# Side-chain swaps in a minibinder against an SRPBCC family protein

The target is an SRPBCC family protein.

Target sequence: MDTYIFTYETTVDAPIEEVWSFFRTAENLVKITSFPTITLHSDPETREGNTIRMKMGLGPVGSDWHSYIQEVKPHEYFVDVGVKLPFPLKSWRHTHSFVKRGDSTVMRDNVEIQSILPTSILRLALHGMFRGRADAVRRHFNRL

Starting binder: NPPTRDEKIVFLSMVIWGAKRVLADAEAGDPDEEDPVILDDEEIEEIRAVIEALERLLRAVEAQ

Folding the sequences together gives this model.
Amino acid sequence: MDTYIFTYETTVDAPIEEVWSFFRTAENLVKITSFPTITLHSDPETREGNTIRMKMGLGPVGSDWHSYIQEVKPHEYFVDVGVKLPFPLKSWRHTHSFVKRGDSTVMRDNVEIQSILPTSILRLALHGMFRGRADAVRRHFNRL
Amino acid sequence: NPPTRDEKIVFLSMVIWGAKRVLADAEAGDPDEEDPVILDDEEIEEIRAVIEALERLLRAVEAQ
């Protein structure tokens, strides 16, 4: 089973301290995510050693997504690793990186994935997820 | 173990939603978008065909 790497980059018109602070709790991202519905069932802090338990909801059905925060380097990156993953994922290692660019912040997502289904199909779902996230985050900081 | 009905529905829904987003982004051609989606006609037709096939499959799974 080969490892697929998905990457996504988002520029946010906000200082790195503000963007980093936003991601210190999964609550903030959940609040701005319109699809799918995400509910939190654990301490949502982005802290090394914490497992964030999420449930994705799509009307009457849902799927668990539990992420262990493996590493945190403040204002630089954090890494989460899937402990319980929705079908068809077998592994998920997500590095969230933050780079200052003048008065803006570049968010970089690098995801190492193993899946029982072809990555060509998986990529479509991943694009929707990360583009939706990028739009939501940019919208949030444009309101400030 | 094979996926449950609910697991299939969640996955198919996410892929269909993502595929429709890819097409919408390619059509919009947003000049401010940092990572624009650029597709030729063949790629567009392939994604449309994928959406149609997945929607048929989703309906079949929902009927189980």

Every structure and outcome here comes from computational prediction, and none from an assay.

## The polar end of the binder's first helix and the following loop

Q: What happens to binding in the D25K mutant?

A: Predicted binding falls sharply. Binder D25 hydrogen-bonds to target H127 and forms a salt bridge with R131. Lysine trades both for a bridge to target D135. It probably crowds positive charge around target R131, where binder R21 already sits.

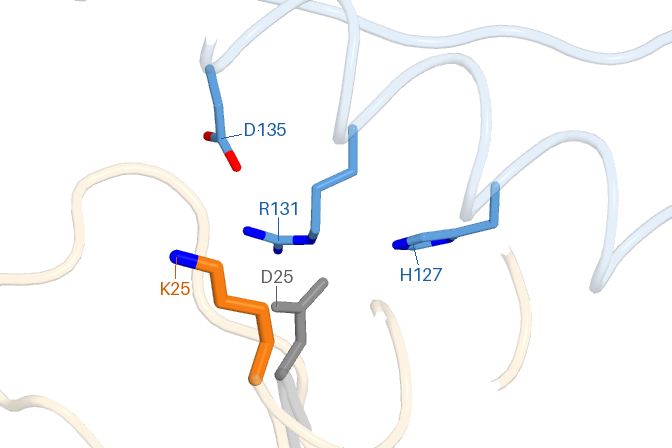
D25K beside target H127, R131 and D135, with the old side chain gray, the new one orange and target residues blue. Here and below, any dashes link polar atoms that lie close in one sampled model; the text follows the consensus of the predictions, so the two can differ.

Q: In which direction does E33D/E34D shift affinity?

A: Downward, in the prediction. Binder position 33 keeps its salt bridge to target R131 but loses the one to R138, while position 34 now hydrogen-bonds to target T11's backbone. The shorter loop side chains may lack reach.

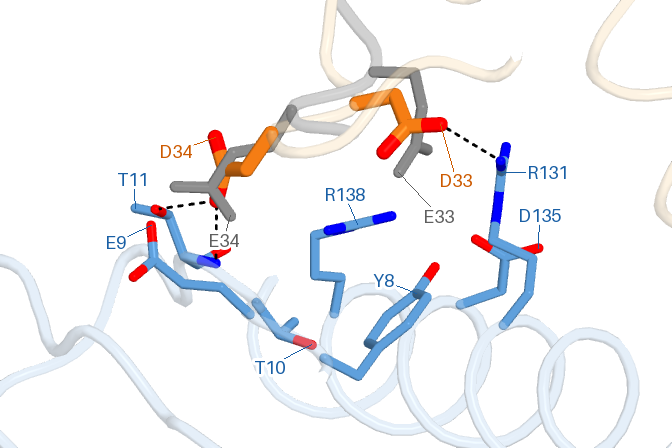
E33D/E34D with target T11, R131 and R138.

## The first helix's hydrophobic face

Q: Does the binder bind better with E7D/V15A?

A: No, it is predicted to bind worse. Position 7 still rests on target F87, but alanine at 15 only grazes target I121 and L124, where valine packs. Lost hydrophobic contact is a plausible cause, though neither swap is tested alone.

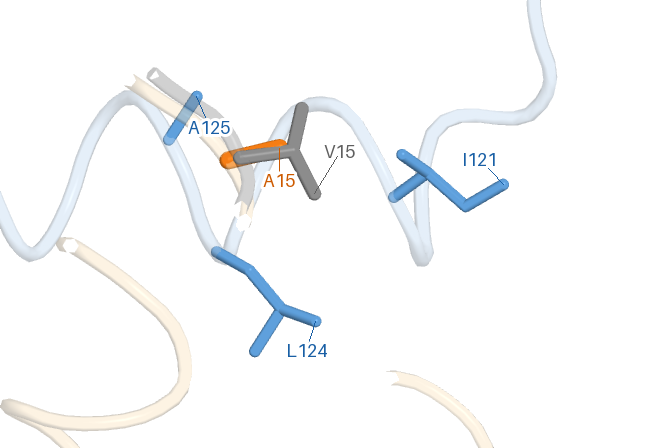
V15A with target I121, L124 and A125.

Q: True or false: F11Y would outperform the incumbent, the best design so far?

A: False, the two are expected to tie. Tyrosine keeps phenylalanine's contacts with target F87, P88 and L117 and loses I121, apparently at little cost. The starting binder remains the incumbent.

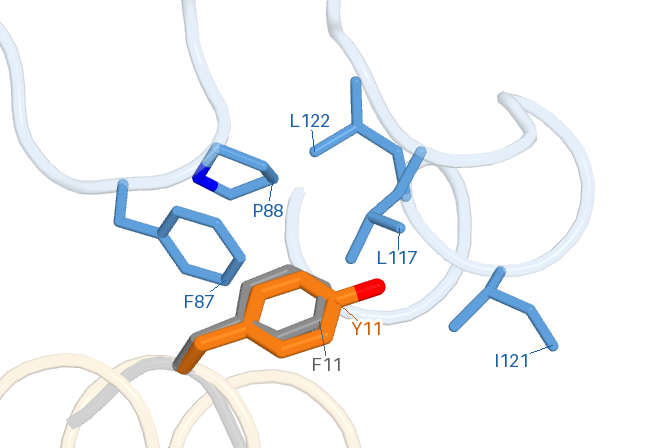
F11Y with target F87, P88, L117 and I121.

## Around target R131 and E9

Q: Would R21Y/D35N bind better or worse than the incumbent?

A: Better, by prediction, and both swaps carry forward. Like arginine, tyrosine lies against target G128 and R131. It gives up a salt bridge to target D135 but removes a positive charge beside R131. In the binder's loop, D35 has no steady partner, whereas asparagine touches target Y8 and hydrogen-bonds to E9's backbone. Either swap could supply the gain.

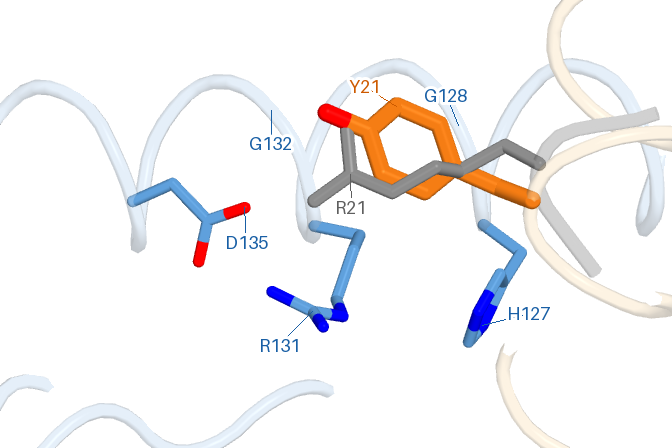
R21Y with target G128, R131 and D135.

Q: What happens to binding in the Y21D mutant?

A: Computed binding goes down. Aspartate gains a salt bridge with target R131 but leaves G128. Covering that glycine, which exposes the target helix's backbone, seems more useful than pairing charges.

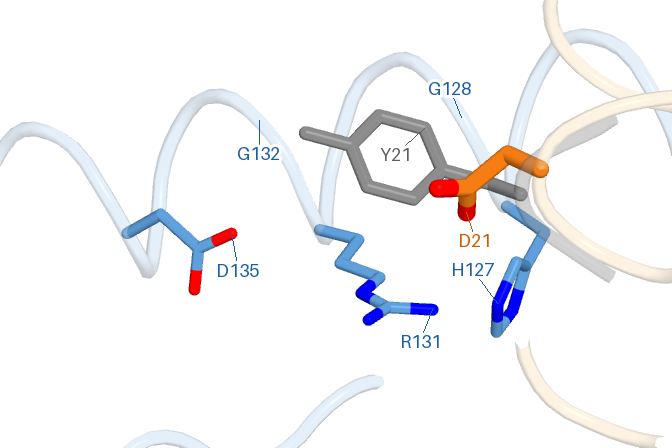
Y21D with target G128, R131 and D135.

## Packing along the first helix

Q: Which way does V10A/M14V move affinity?

A: Predicted affinity drops steeply. Binder V10 nestles against target L58, G62 and S63, while alanine only brushes L58 and S63. Position 14 exchanges target F35 and P36 for M129. Shrinking side chains on consecutive helical turns probably leaves this face underfilled.

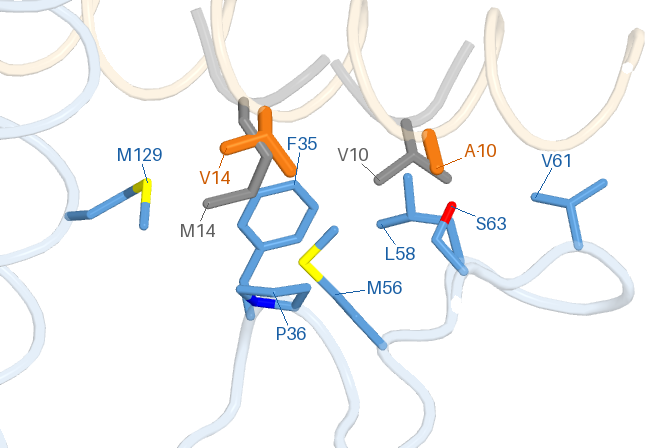
V10A/M14V with target F35, P36, L58, S63 and M129.

Q: Does E7D/V22A improve binding?

A: No, modelled binding is worse. Aspartate at 7 scarcely reaches target F87, while alanine at 22 still meets target L124 and H127. Both side chains are smaller, so thinner packing at either could be responsible.

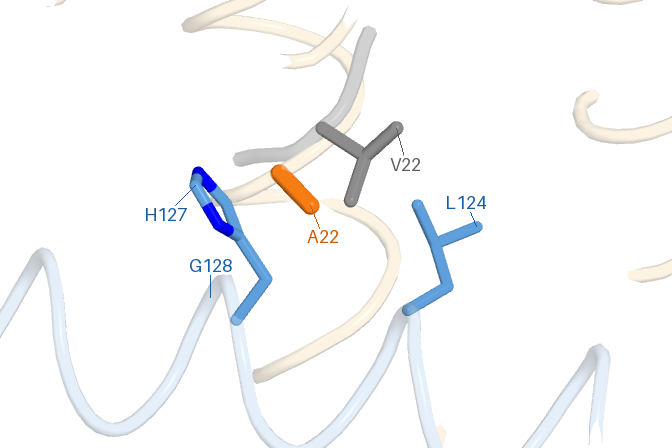
V22A with target L124, H127 and G128.

Q: True or false: M14W/Y21L would beat the incumbent?

A: False, it is expected to underperform. Tryptophan leaves target F35 and P36 for L89, A125, L126 and M129, and hydrogen-bonds to A125's backbone. Leucine at 21 keeps target G128 but loses R131. Binder F11 and V15 also shed contacts, so the bulky ring may unsettle the helix, or the missing tyrosine may be the cost.

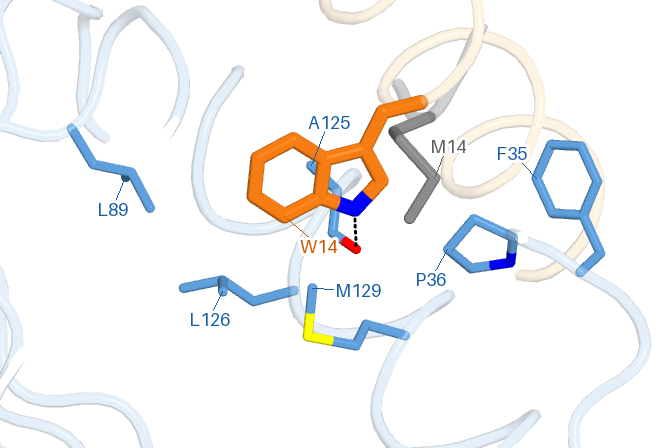
M14W with target F35, P36, L89, A125 and M129.

Q: Would F11M/M14I bind better or worse than the incumbent?

A: Neither, the prediction is about the same. Methionine at 11 retains target F87, P88 and L117, and isoleucine at 14 meets target M56 in place of F35 and P36. Both positions appear to tolerate some hydrophobic reshaping.

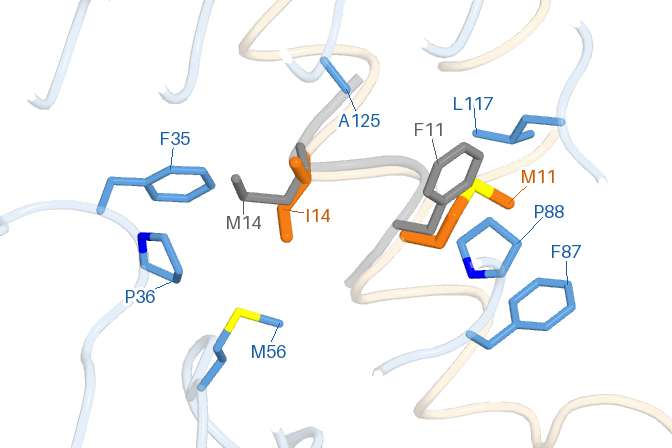
F11M/M14I with target F35, P36, M56, F87, P88 and L117.

Q: What does D6W do to binding?

A: It is predicted to weaken it. Tryptophan keeps aspartate's contact with target V61 and adds L58, but binder I9 loses V61, and binder V10 loses target G62 and S63. The large ring may push its neighbours off the target's strand.

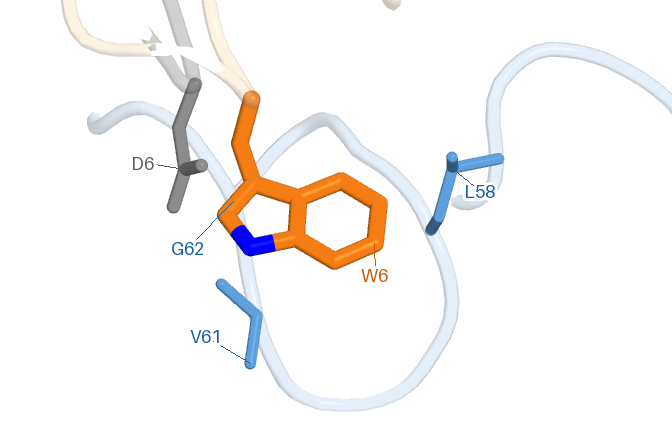
D6W with target L58, V61 and G62.

## The target's R131 and D135

Q: In which direction does D25K shift affinity, now that the incumbent carries R21Y/D35N?

A: Upward, as computed, and D25K joins the incumbent. Lysine again trades aspartate's bonds to target H127 and R131 for a salt bridge with D135, and binder Y21 now hydrogen-bonds to D135 too. The same swap fares far worse in the starting binder, probably because R21 there adds positive charge and already pairs with D135.

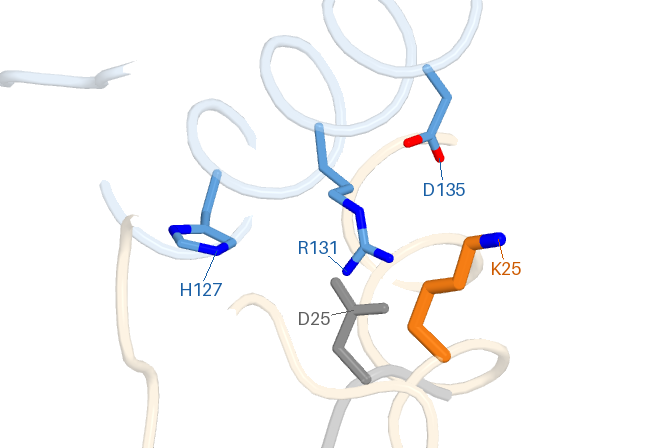
D25K with target H127, R131 and D135.

## The target's strands and hydrophobic patches

Q: Does the binder bind better with V10I/A19L?

A: No, predicted binding is about the same. Isoleucine keeps valine's partners on the target and adds G57, while leucine at 19 touches target A125 as well as L124. The added contacts bring no clear benefit, and neither swap is kept.

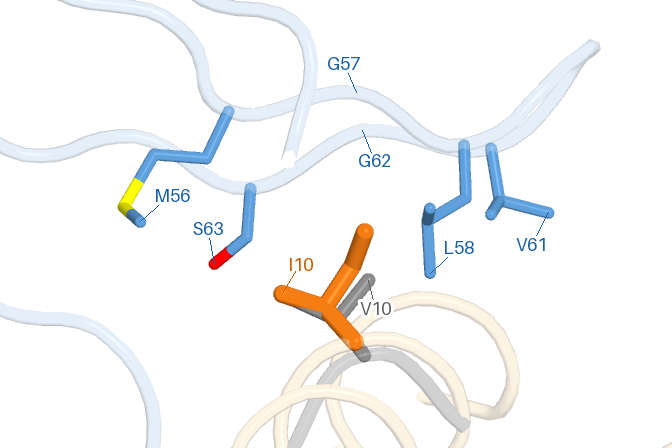
V10I with target G57, L58, V61, G62 and S63.

Q: True or false: W17Y/N35Q would outperform the incumbent?

A: False, it is predicted to fall short. The smaller ring at 17 keeps target F35 but loses M129. Glutamine at 35 holds target E9's backbone but leaves Y8. Binder D30 and D32 lose hydrogen bonds as well, which suggests a shifted loop, though either swap could be to blame.

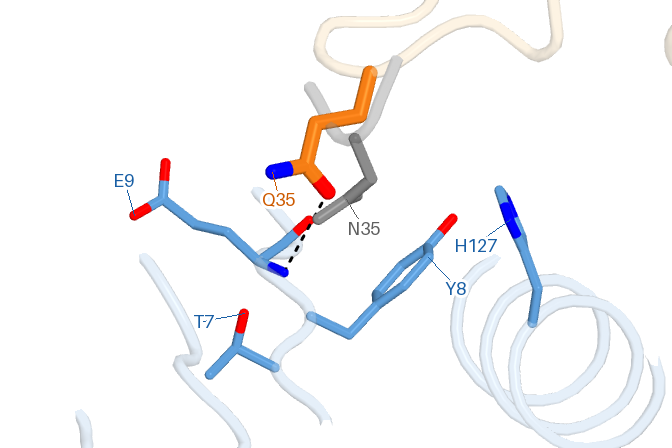
N35Q with target Y8, E9 and H127.

Q: Would P3W bind better or worse than the incumbent?

A: Worse, by prediction. Just ahead of the binder's first helix, proline and tryptophan both lean on target F87. The contacts do not explain the decline.

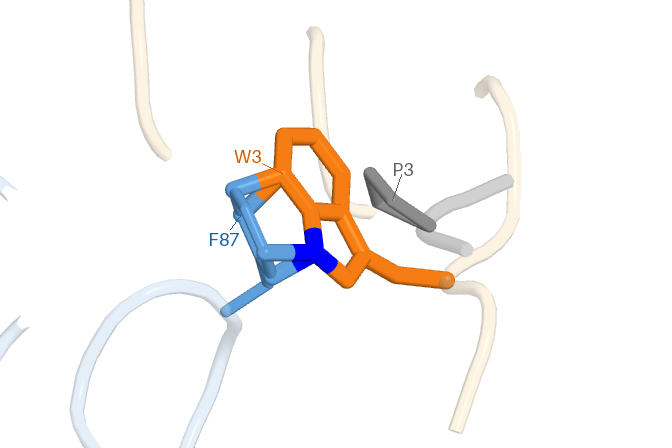
P3W with target F87.

Q: What happens to binding in the F11G/A19L mutant?

A: It is expected to go up, and both swaps are kept. Phenylalanine contacts target F87, P88 and L117, whereas glycine only skims F87. However, binder L12 now reaches F87 and binder V15 reaches P88, while L19 spans target L124 and A125. Removing the ring may let the helix settle differently. A19L only ties when paired with V10I, and F11G is never tested alone, so the credit stays with the pair.

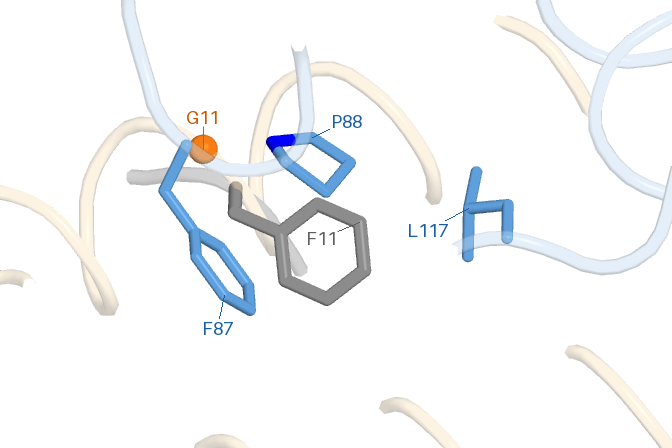
F11G with target F87, P88 and L117.

## The whole interface

The best design overall carries F11G/A19L/R21Y/D25K/D35N. It is predicted to bind far better than the start, with a confidently modelled interface.

Final binder: NPPTRDEKIVGLSMVIWGLKYVLAKAEAGDPDEENPVILDDEEIEEIRAVIEALERLLRAVEAQ

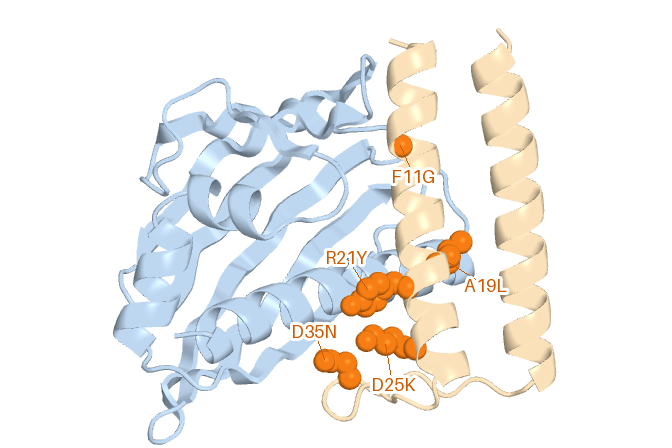
The final complex, with the target pale blue, the binder pale orange and side chains that differ from the start as orange spheres.

The predictions favor a binder helix with a mostly medium-sized hydrophobic face: valine or isoleucine at 10 against the target's strands, methionine or perhaps isoleucine at 14, valines at 15 and 22, and W17 against target F35 and M129. Position 11 needs no ring, and glycine there does best alongside L19.

At the polar end, they favor binder Y21 over target G128 and binder K25 paired with target D135, the latter only once R21Y/D35N is present. In the binder's loop, the preferred residues are glutamates at 33 and 34 and asparagine at 35, which reaches the target's strand at Y8 and E9.

They disfavor tryptophan at binder positions 3 and 6, aspartate at 21, and R21 together with K25 beside target R131. Paired swaps that put tryptophan at 14 or trim V10, V15 or V22 to alanine also rank lower and are best avoided.